# A nanobody against ribosomal protein uS9

Our target is uS9, a protein of the small subunit of the bacterial ribosome. The site is a face of its beta strands and the adjoining loops, where aromatic side chains lie beside positively charged ones.

Here is the target: MEMNKIYATGRRKTSVARVFLIPGGKGEITVNGKKLETYFPAHYIDVVKEPFVITETLGKYDVYATVKGGGLTGQAEALRHGISRCLDKIDKERCHKILKSKGFLTRDPRMVQRKHFGLKKARKAPQYSKR

And here is the starting nanobody: DVQLVESGGGVVQPGGSLRLSCVASGYGFEMMEFGWYRQAPGKEREKVAHIDNFGDATYADSAKGRFTISRDESKNTVYLQMNSLRPEDTAAYYCRAWDLINKRDYWGQGTLVTVSS

Co-folded model of the target and the binder:
């Protein structure tokens, strides 16, 4: 049984999703005890499946998730975020770049598509590897 | 498979407090909902409290304001804090888990609570 590698929380605004992926499944997705296509209108089904499509892992995992808060759009996006974080944990080398490029690993829309002016300082950023 | 082990029951005077614990073994605690149930001799088992996997709790009317269910994922443990205990709270208390992944439920063995002077 896998431990924390296949579990993640996803968030979008006031929506929260808790997501558990099981490798070797039939591609079943369960949301709040219901099949994905029963819980969401068809439009949101595509949103939830996007991470699997772009990582070419459709059908390789079963998904069990609970969602709460917000509306259906927020919940679908919270699920997408949680699923993406699970995939990133399972196979970071294969999944990280494409998931990040689509903004699927970031919950806050303020920083995804533009260089927010961070005037902060990223200078001198940590060179210290490990110790 | 999930196993549930309750503890913390005992004998207490009216007005007293007890804290019940339910330790869940196995995987997937984060995707389980839990409840506390009780059964007095000669009566049907009744729900006392429930907590979902987001941590949101609900209570039977008889427990509201006196009992608090909580969960600690770092210890795989669910608690029932029982305050202002009354003789009618005397019962065997059972932990129940609903495994949201496998769609199965599990019951603990129960812990006995006796409230008497």
């Amino acid at each position: 049984m896998e431990m924390n590698k296949i579990y993640a929380t996803g968030r979008r605004k006031t929506s929260v999703a808790r997501v558990f992926l099981i490798p070797g499944g039939k591609g079943e997705i369960t949301v709040n005890g219901k099949k994905l296509e029963t819980y969401f209108p068809a439009h949101y089904i595509d949103v939830v499946k996007e991470p699997f499509v772009i990582t070419e892992t459709l059908g390789k995992y079963d998904v069990y998730a609970t969602v709460k808060g917000g509306g259906l759009t927020g919940q679908a996006e919270a699920l997408r975020h949680g699923i993406s974080r699970c995939l990133d944990k399972i196979d970071k080398e294969r999944c990280h770049k494409i998931l990040k490029s689509k903004g699927f690993l970031t919950r806050d829309p303020r920083m995804v598509q533009r260089k927010h002016f961070g005037l902060k300082k990223a200078r001198k950023a940590p060179q210290y590897s490990k110790r | 498979d999930v196993q549930l082990v309750e503890s913390g029951g005992g004998v207490v005077q009216p007005g007293g407090s007890l804290r019940l614990s339910c330790v869940a073994s196995g995987y997937g605690f984060e995707m389980m909902e839990f409840g506390w149930y009780r059964q007095a001799p000669g009566k049907e088992r009744e729900k006392v409290a429930h907590i979902d996997n987001f941590g949101d709790a609900t209570y039977a009317d008889s427990a509201k304001g006196r009992f608090t269910i909580s969960r600690d994922e770092s210890k795989n443990t669910v608690y029932l804090q029982m305050n202002s205990l009354r003789p009618e709270d005397t019962a065997a208390y059972y932990c129940r888990a609903w495994d949201l992944i496998n769609k199965r439920d599990y019951w603990g063995q129960g812990t006995l609570v006796t409230v008497s002077s």

We number each chain sequentially, without an antibody scheme. The target's F20 and Y64 form an aromatic patch, while its R18, T66 and K68 offer hydrogen bonds and charge. We compare each mutant with the template, meaning the best design so far. Every structure and outcome here comes from computer prediction, and none has been checked by experiment.

## The CDR loops on the strands

We begin with Y27W/N53D/F54Y. In the binder's CDR1, Y27 grazes target M3. In CDR2, N53 hydrogen bonds to target T66 and makes a backbone hydrogen bond with R18, while F54 lies across the target's V16, R18 and T66 through K68.

The calculation disfavors this mutant, and we keep the template. It finds no reliable placement for the nanobody, so we cannot tell which edit is responsible.

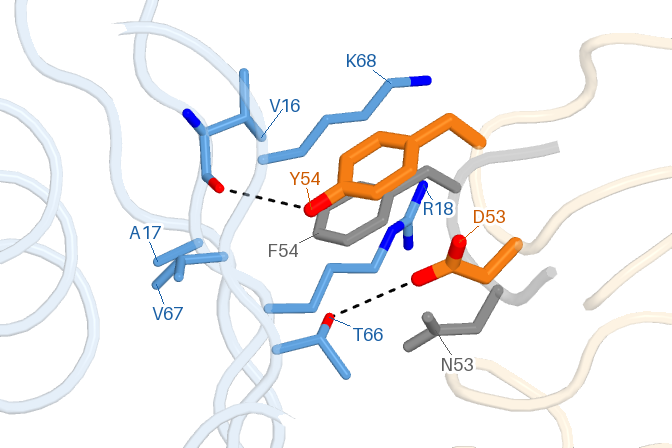
F54Y and N53D near target V16, R18, T66 and K68, with old side chains in gray, new ones in orange and target residues in blue. Each close-up shows one of several predicted models, with close polar atoms joined by dashes; the text goes by what most predictions agree on, which may be fewer bonds.

Next, Y27Q alone replaces the ring that grazes target M3 with an amide. The prediction is essentially unchanged, and the template stays. Q27 has no lasting contact, which suggests that the light touch on M3 contributes little.

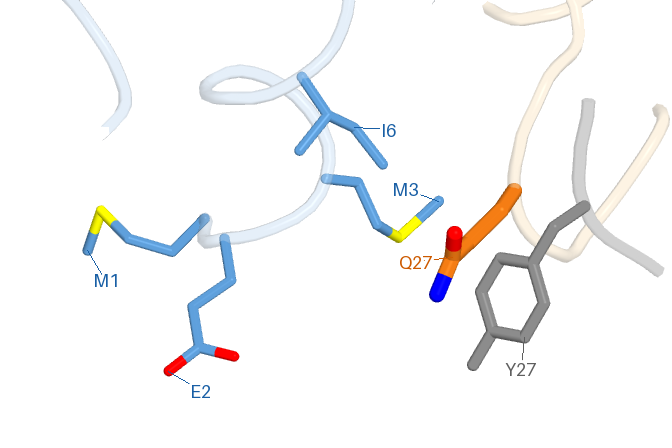
Y27Q beside target M1, E2, M3 and I6.

Now take I101F in CDR3, where the isoleucine rests against target F20 and Y64. This mutant is expected to be a stronger binder and becomes the template.

F101 keeps both partners and also reaches target K5 and I22. Elsewhere, binder M31 picks up target V19, and binder L100 gains a backbone hydrogen bond with target Y64. In this setting, the larger ring probably covers more of the nonpolar patch.

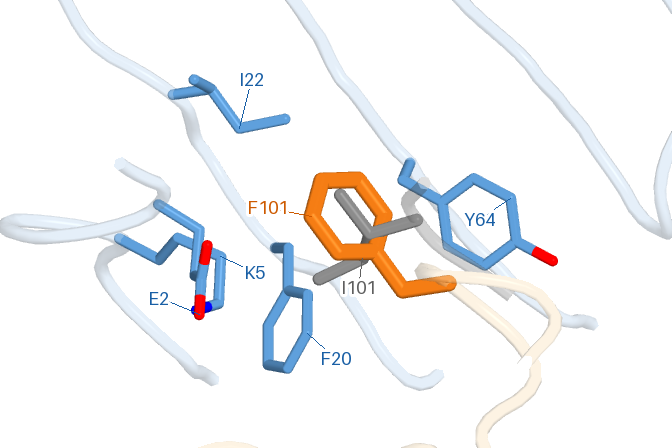
I101F among target K5, F20, I22 and Y64.

E30Y/M31V/F101Q changes that ring together with CDR1, where E30 leans on target Y7 and M31 lies against target R18, V19, F20 and Y64. The calculation strongly disfavors it, and no dependable complex emerges. Shortening residue 31 and making residue 101 polar could both cost packing, but we cannot separate the edits.

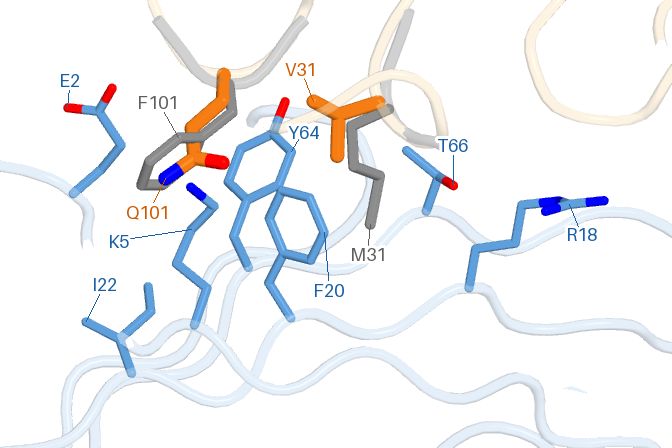
F101Q and M31V, overlaid on the template's pose, near target R18, F20, I22 and Y64.

With N53D, we change only the CDR2 residue that hydrogen bonds to target R18 and T66. We expect a much weaker binder, and the model cannot place it with any certainty.

You might think an acid would suit a nearby arginine. But aspartate, though similar in shape, lacks asparagine's side-chain hydrogen bond donor, and its charge may be costly to bury.

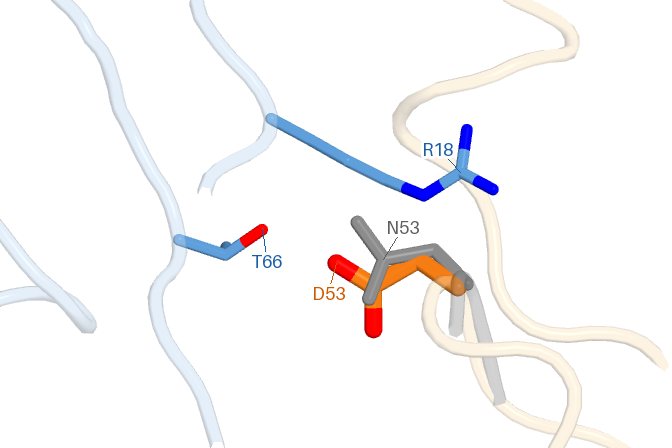
N53D, overlaid on the template's pose, beside target R18 and T66.

M31S puts a small polar residue where methionine spans target R18, V19, F20 and Y64. This is heavily disfavored by the calculation, which settles on no clear arrangement. Because the edit stands alone, we learn that position 31 matters, probably because a long, flexible, nonpolar chain fills space that serine cannot reach.

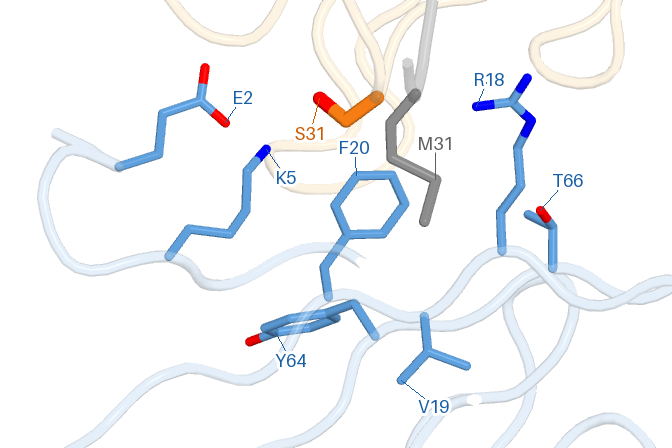
M31S facing target R18, V19, F20 and Y64.

What about N53L, at the position bonded to target R18 and T66? It is expected to bind far more weakly, and its placement is uncertain. Leucine is roughly the size of asparagine, but its side chain forms no hydrogen bonds. Together with the aspartate result, this points to a need for the neutral amide.

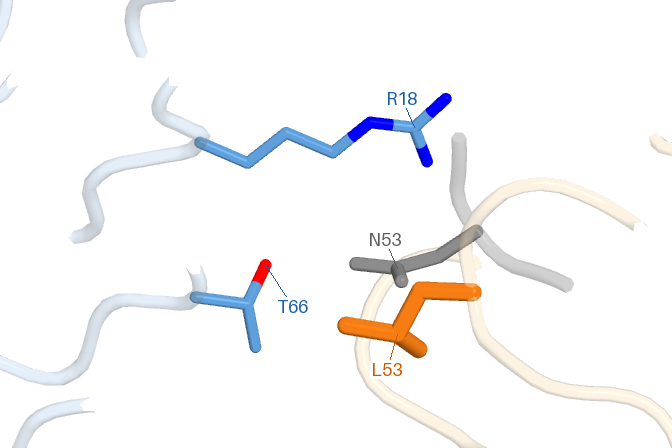
N53L next to target R18 and T66.

## CDR3 and CDR1 around the aromatic patch

Our template still carries only I101F when we try G28S/D99L/F101I. Binder G28, in CDR1, brushes target F20. In CDR3, D99 has no regular partner, and F101 covers target K5, F20, I22 and Y64.

The calculation strongly disfavors the combination and gives no trustworthy structure. Undoing I101F may contribute, but we have no contacts to help us divide the blame.

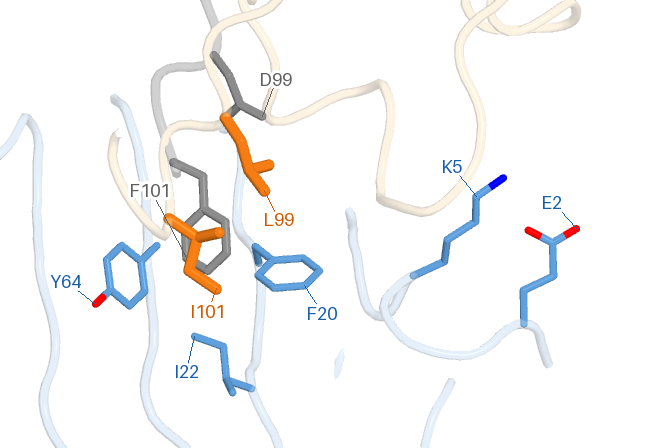
F101I and D99L, with target K5, F20, I22 and Y64.

N53Y/F101E/N102H alters the binder's link to target R18 and T66, its ring on the aromatic patch, and N102, a CDR3 residue without a consistent contact. A much weaker binder is predicted, again with no settled position on the target. Losing N53 is a plausible cause, given the single edits there, and a charge on the nonpolar patch may add to the cost.

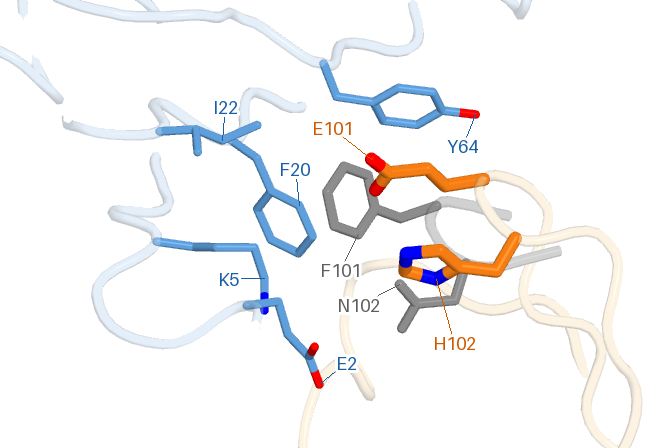
F101E and N102H, overlaid on the template's pose, near target F20, I22 and Y64.

Now consider G28V/L100Y/D105Y. Binder G28 only skims target F20. In CDR3, L100 meets target Y64 through packing and a backbone hydrogen bond, and D105 has no stable contact. The calculation favors this mutant, so we carry all its edits forward.

Y100 lies against different partners, target N32, G33 and T66, while Y105 still has none. V28 and Y27 press on target F20, binder E30 forms a salt bridge with target K5, and binder N53 packs against T66. However, binder M31 loses target V19, F20 and Y64. The tyrosine's reach toward the target loop may help outweigh that loss, although no edit is tested alone.

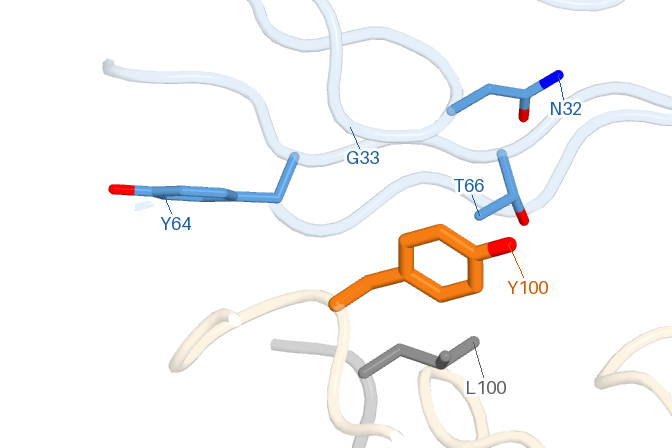
L100Y among target N32, G33, Y64 and T66.

V28I/F54Y/Y100F makes modest chemical changes. Binder V28 sits on target F20, F54 spreads over target V16 through R18 and T66 through K68, and Y100 meets target N32, G33 and T66. The mutant is expected to be a weaker binder, and we set it aside.

I28 stays on F20, and Y54 adds hydrogen bonds to target T66 and the backbone of T66 and V67. Yet F100 keeps only T66, and binder N53 stops packing there. Perhaps the hydroxyl at 100 helps engage the loop, while one at 54 disturbs its neighbor. Extra hydrogen bonds do not guarantee a better prediction.

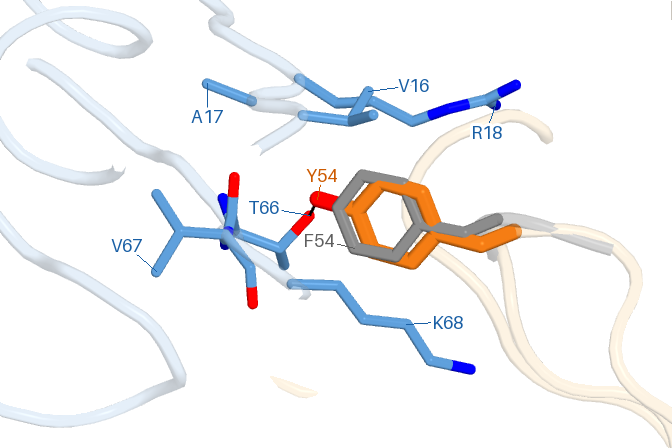
F54Y over target V16, A17, R18, T66, V67 and K68.

Next comes V28S/F101I/K103S. Binder V28 touches target F20, F101 rests on target F20, I22 and Y64, and K103 in CDR3 just reaches target T30 and G33. This mutant is strongly favored by the calculation and becomes our template.

Neither serine holds a contact, and I101 keeps only F20 and Y64. But binder M31 regains those same aromatic residues, so smaller neighbors may give it room. Removing a lysine near a positively charged target could also help. Notice that S28 and I101 appeared earlier in a strongly disfavored mutant that included D99L, so the surrounding sequence evidently matters.

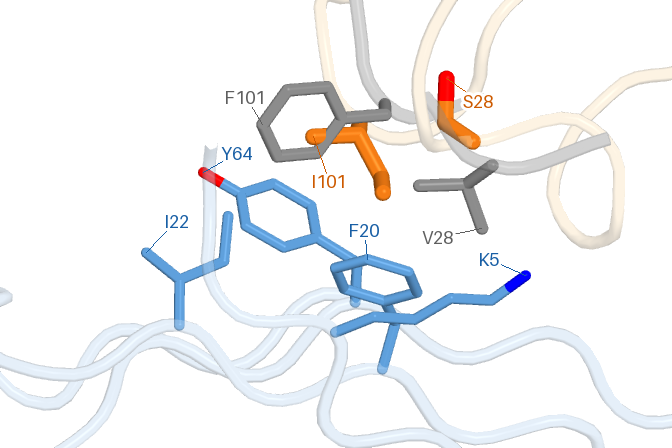
F101I and V28S around target K5, F20, I22 and Y64.

## The target loop and the polar contacts of CDR2

S28I/Y100L/S103K replaces both of those uninvolved serines, along with the tyrosine that lies on target N32, G33 and T66. We expect much weaker binding, and the template stands.

I28 settles on target F20, while binder M31 again loses F20 and Y64, supporting the idea that these positions compete for space. L100 scarcely reaches T66, K103 grazes G33, and binder D52 loses a salt bridge with target K68. Any of these changes may contribute.

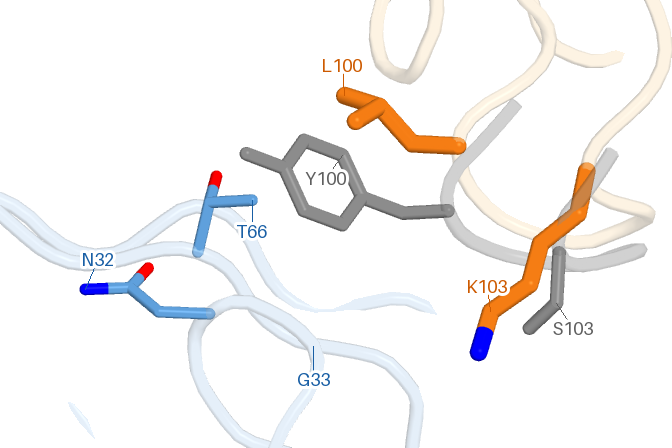
Y100L and S103K near target N32, G33 and T66.

In D52E/D56N/Y100N, we edit the CDR2 aspartates that form salt bridges with target K68, plus the tyrosine on target N32, G33 and T66. The calculation disfavors this by a wide margin and offers no convincing complex. Lengthening one acid and neutralizing the other may upset the charge pairing, though losing the ring could matter as much.

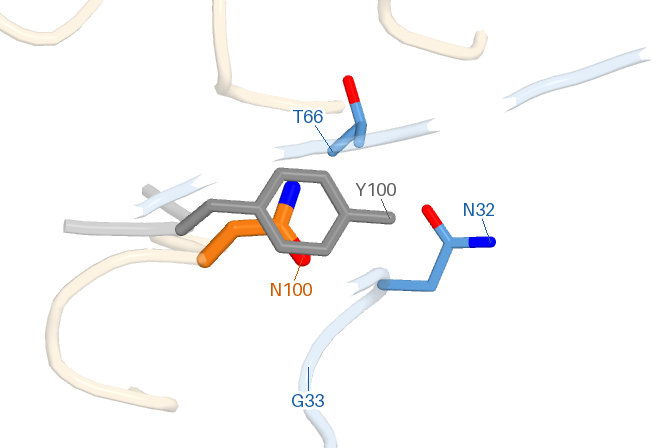
Y100N beside target N32, G33 and T66.

N53E puts a longer, charged side chain in place of the asparagine bonded to target R18 and T66. It is expected to be a far weaker binder, and its position is unresolved, so we keep the template. As with aspartate, the nearby arginine apparently cannot compensate for the missing amide.

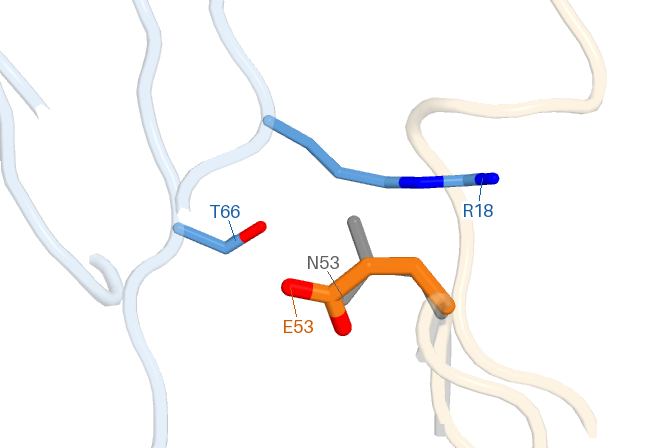
N53E, overlaid on the template's pose, with target R18 and T66.

## The whole interface

Our best design is the template produced by V28S/F101I/K103S. It differs from the start by G28S/L100Y/K103S/D105Y and is expected to be a much stronger binder, with a confidently predicted interface.

Here is its sequence: DVQLVESGGGVVQPGGSLRLSCVASGYSFEMMEFGWYRQAPGKEREKVAHIDNFGDATYADSAKGRFTISRDESKNTVYLQMNSLRPEDTAAYYCRAWDYINSRYYWGQGTLVTVSS

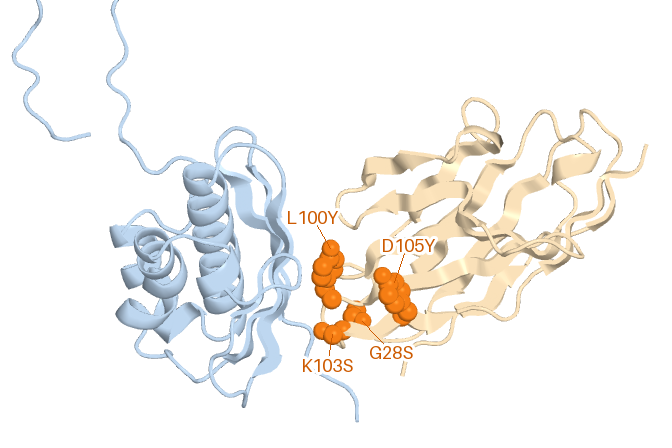
The final complex, with the target pale blue, the binder pale orange and side chains that differ from the start as orange spheres.

So what does this target want? The predictions favor a long nonpolar methionine at binder position 31, against target R18, F20 and Y64, and an asparagine at 53, bonded to R18 and T66. Single edits support both.

With less direct evidence, they favor phenylalanine at 54 across the strands and tyrosine at 100 against the target's N32 and G33. Position 101 appears to need a nonpolar side chain on the aromatic patch, either isoleucine or phenylalanine depending on its neighbors. The favored design also pairs acids with the target's positive charges: binder E30 with K5, D52 and D56 with K68, and framework E73 with R18.

The predictions lean toward small residues at binder positions 28 and 103. They argue against shortening M31, replacing N53, giving up the tyrosine at 100, or adding bulk that may crowd the methionine off the aromatic patch.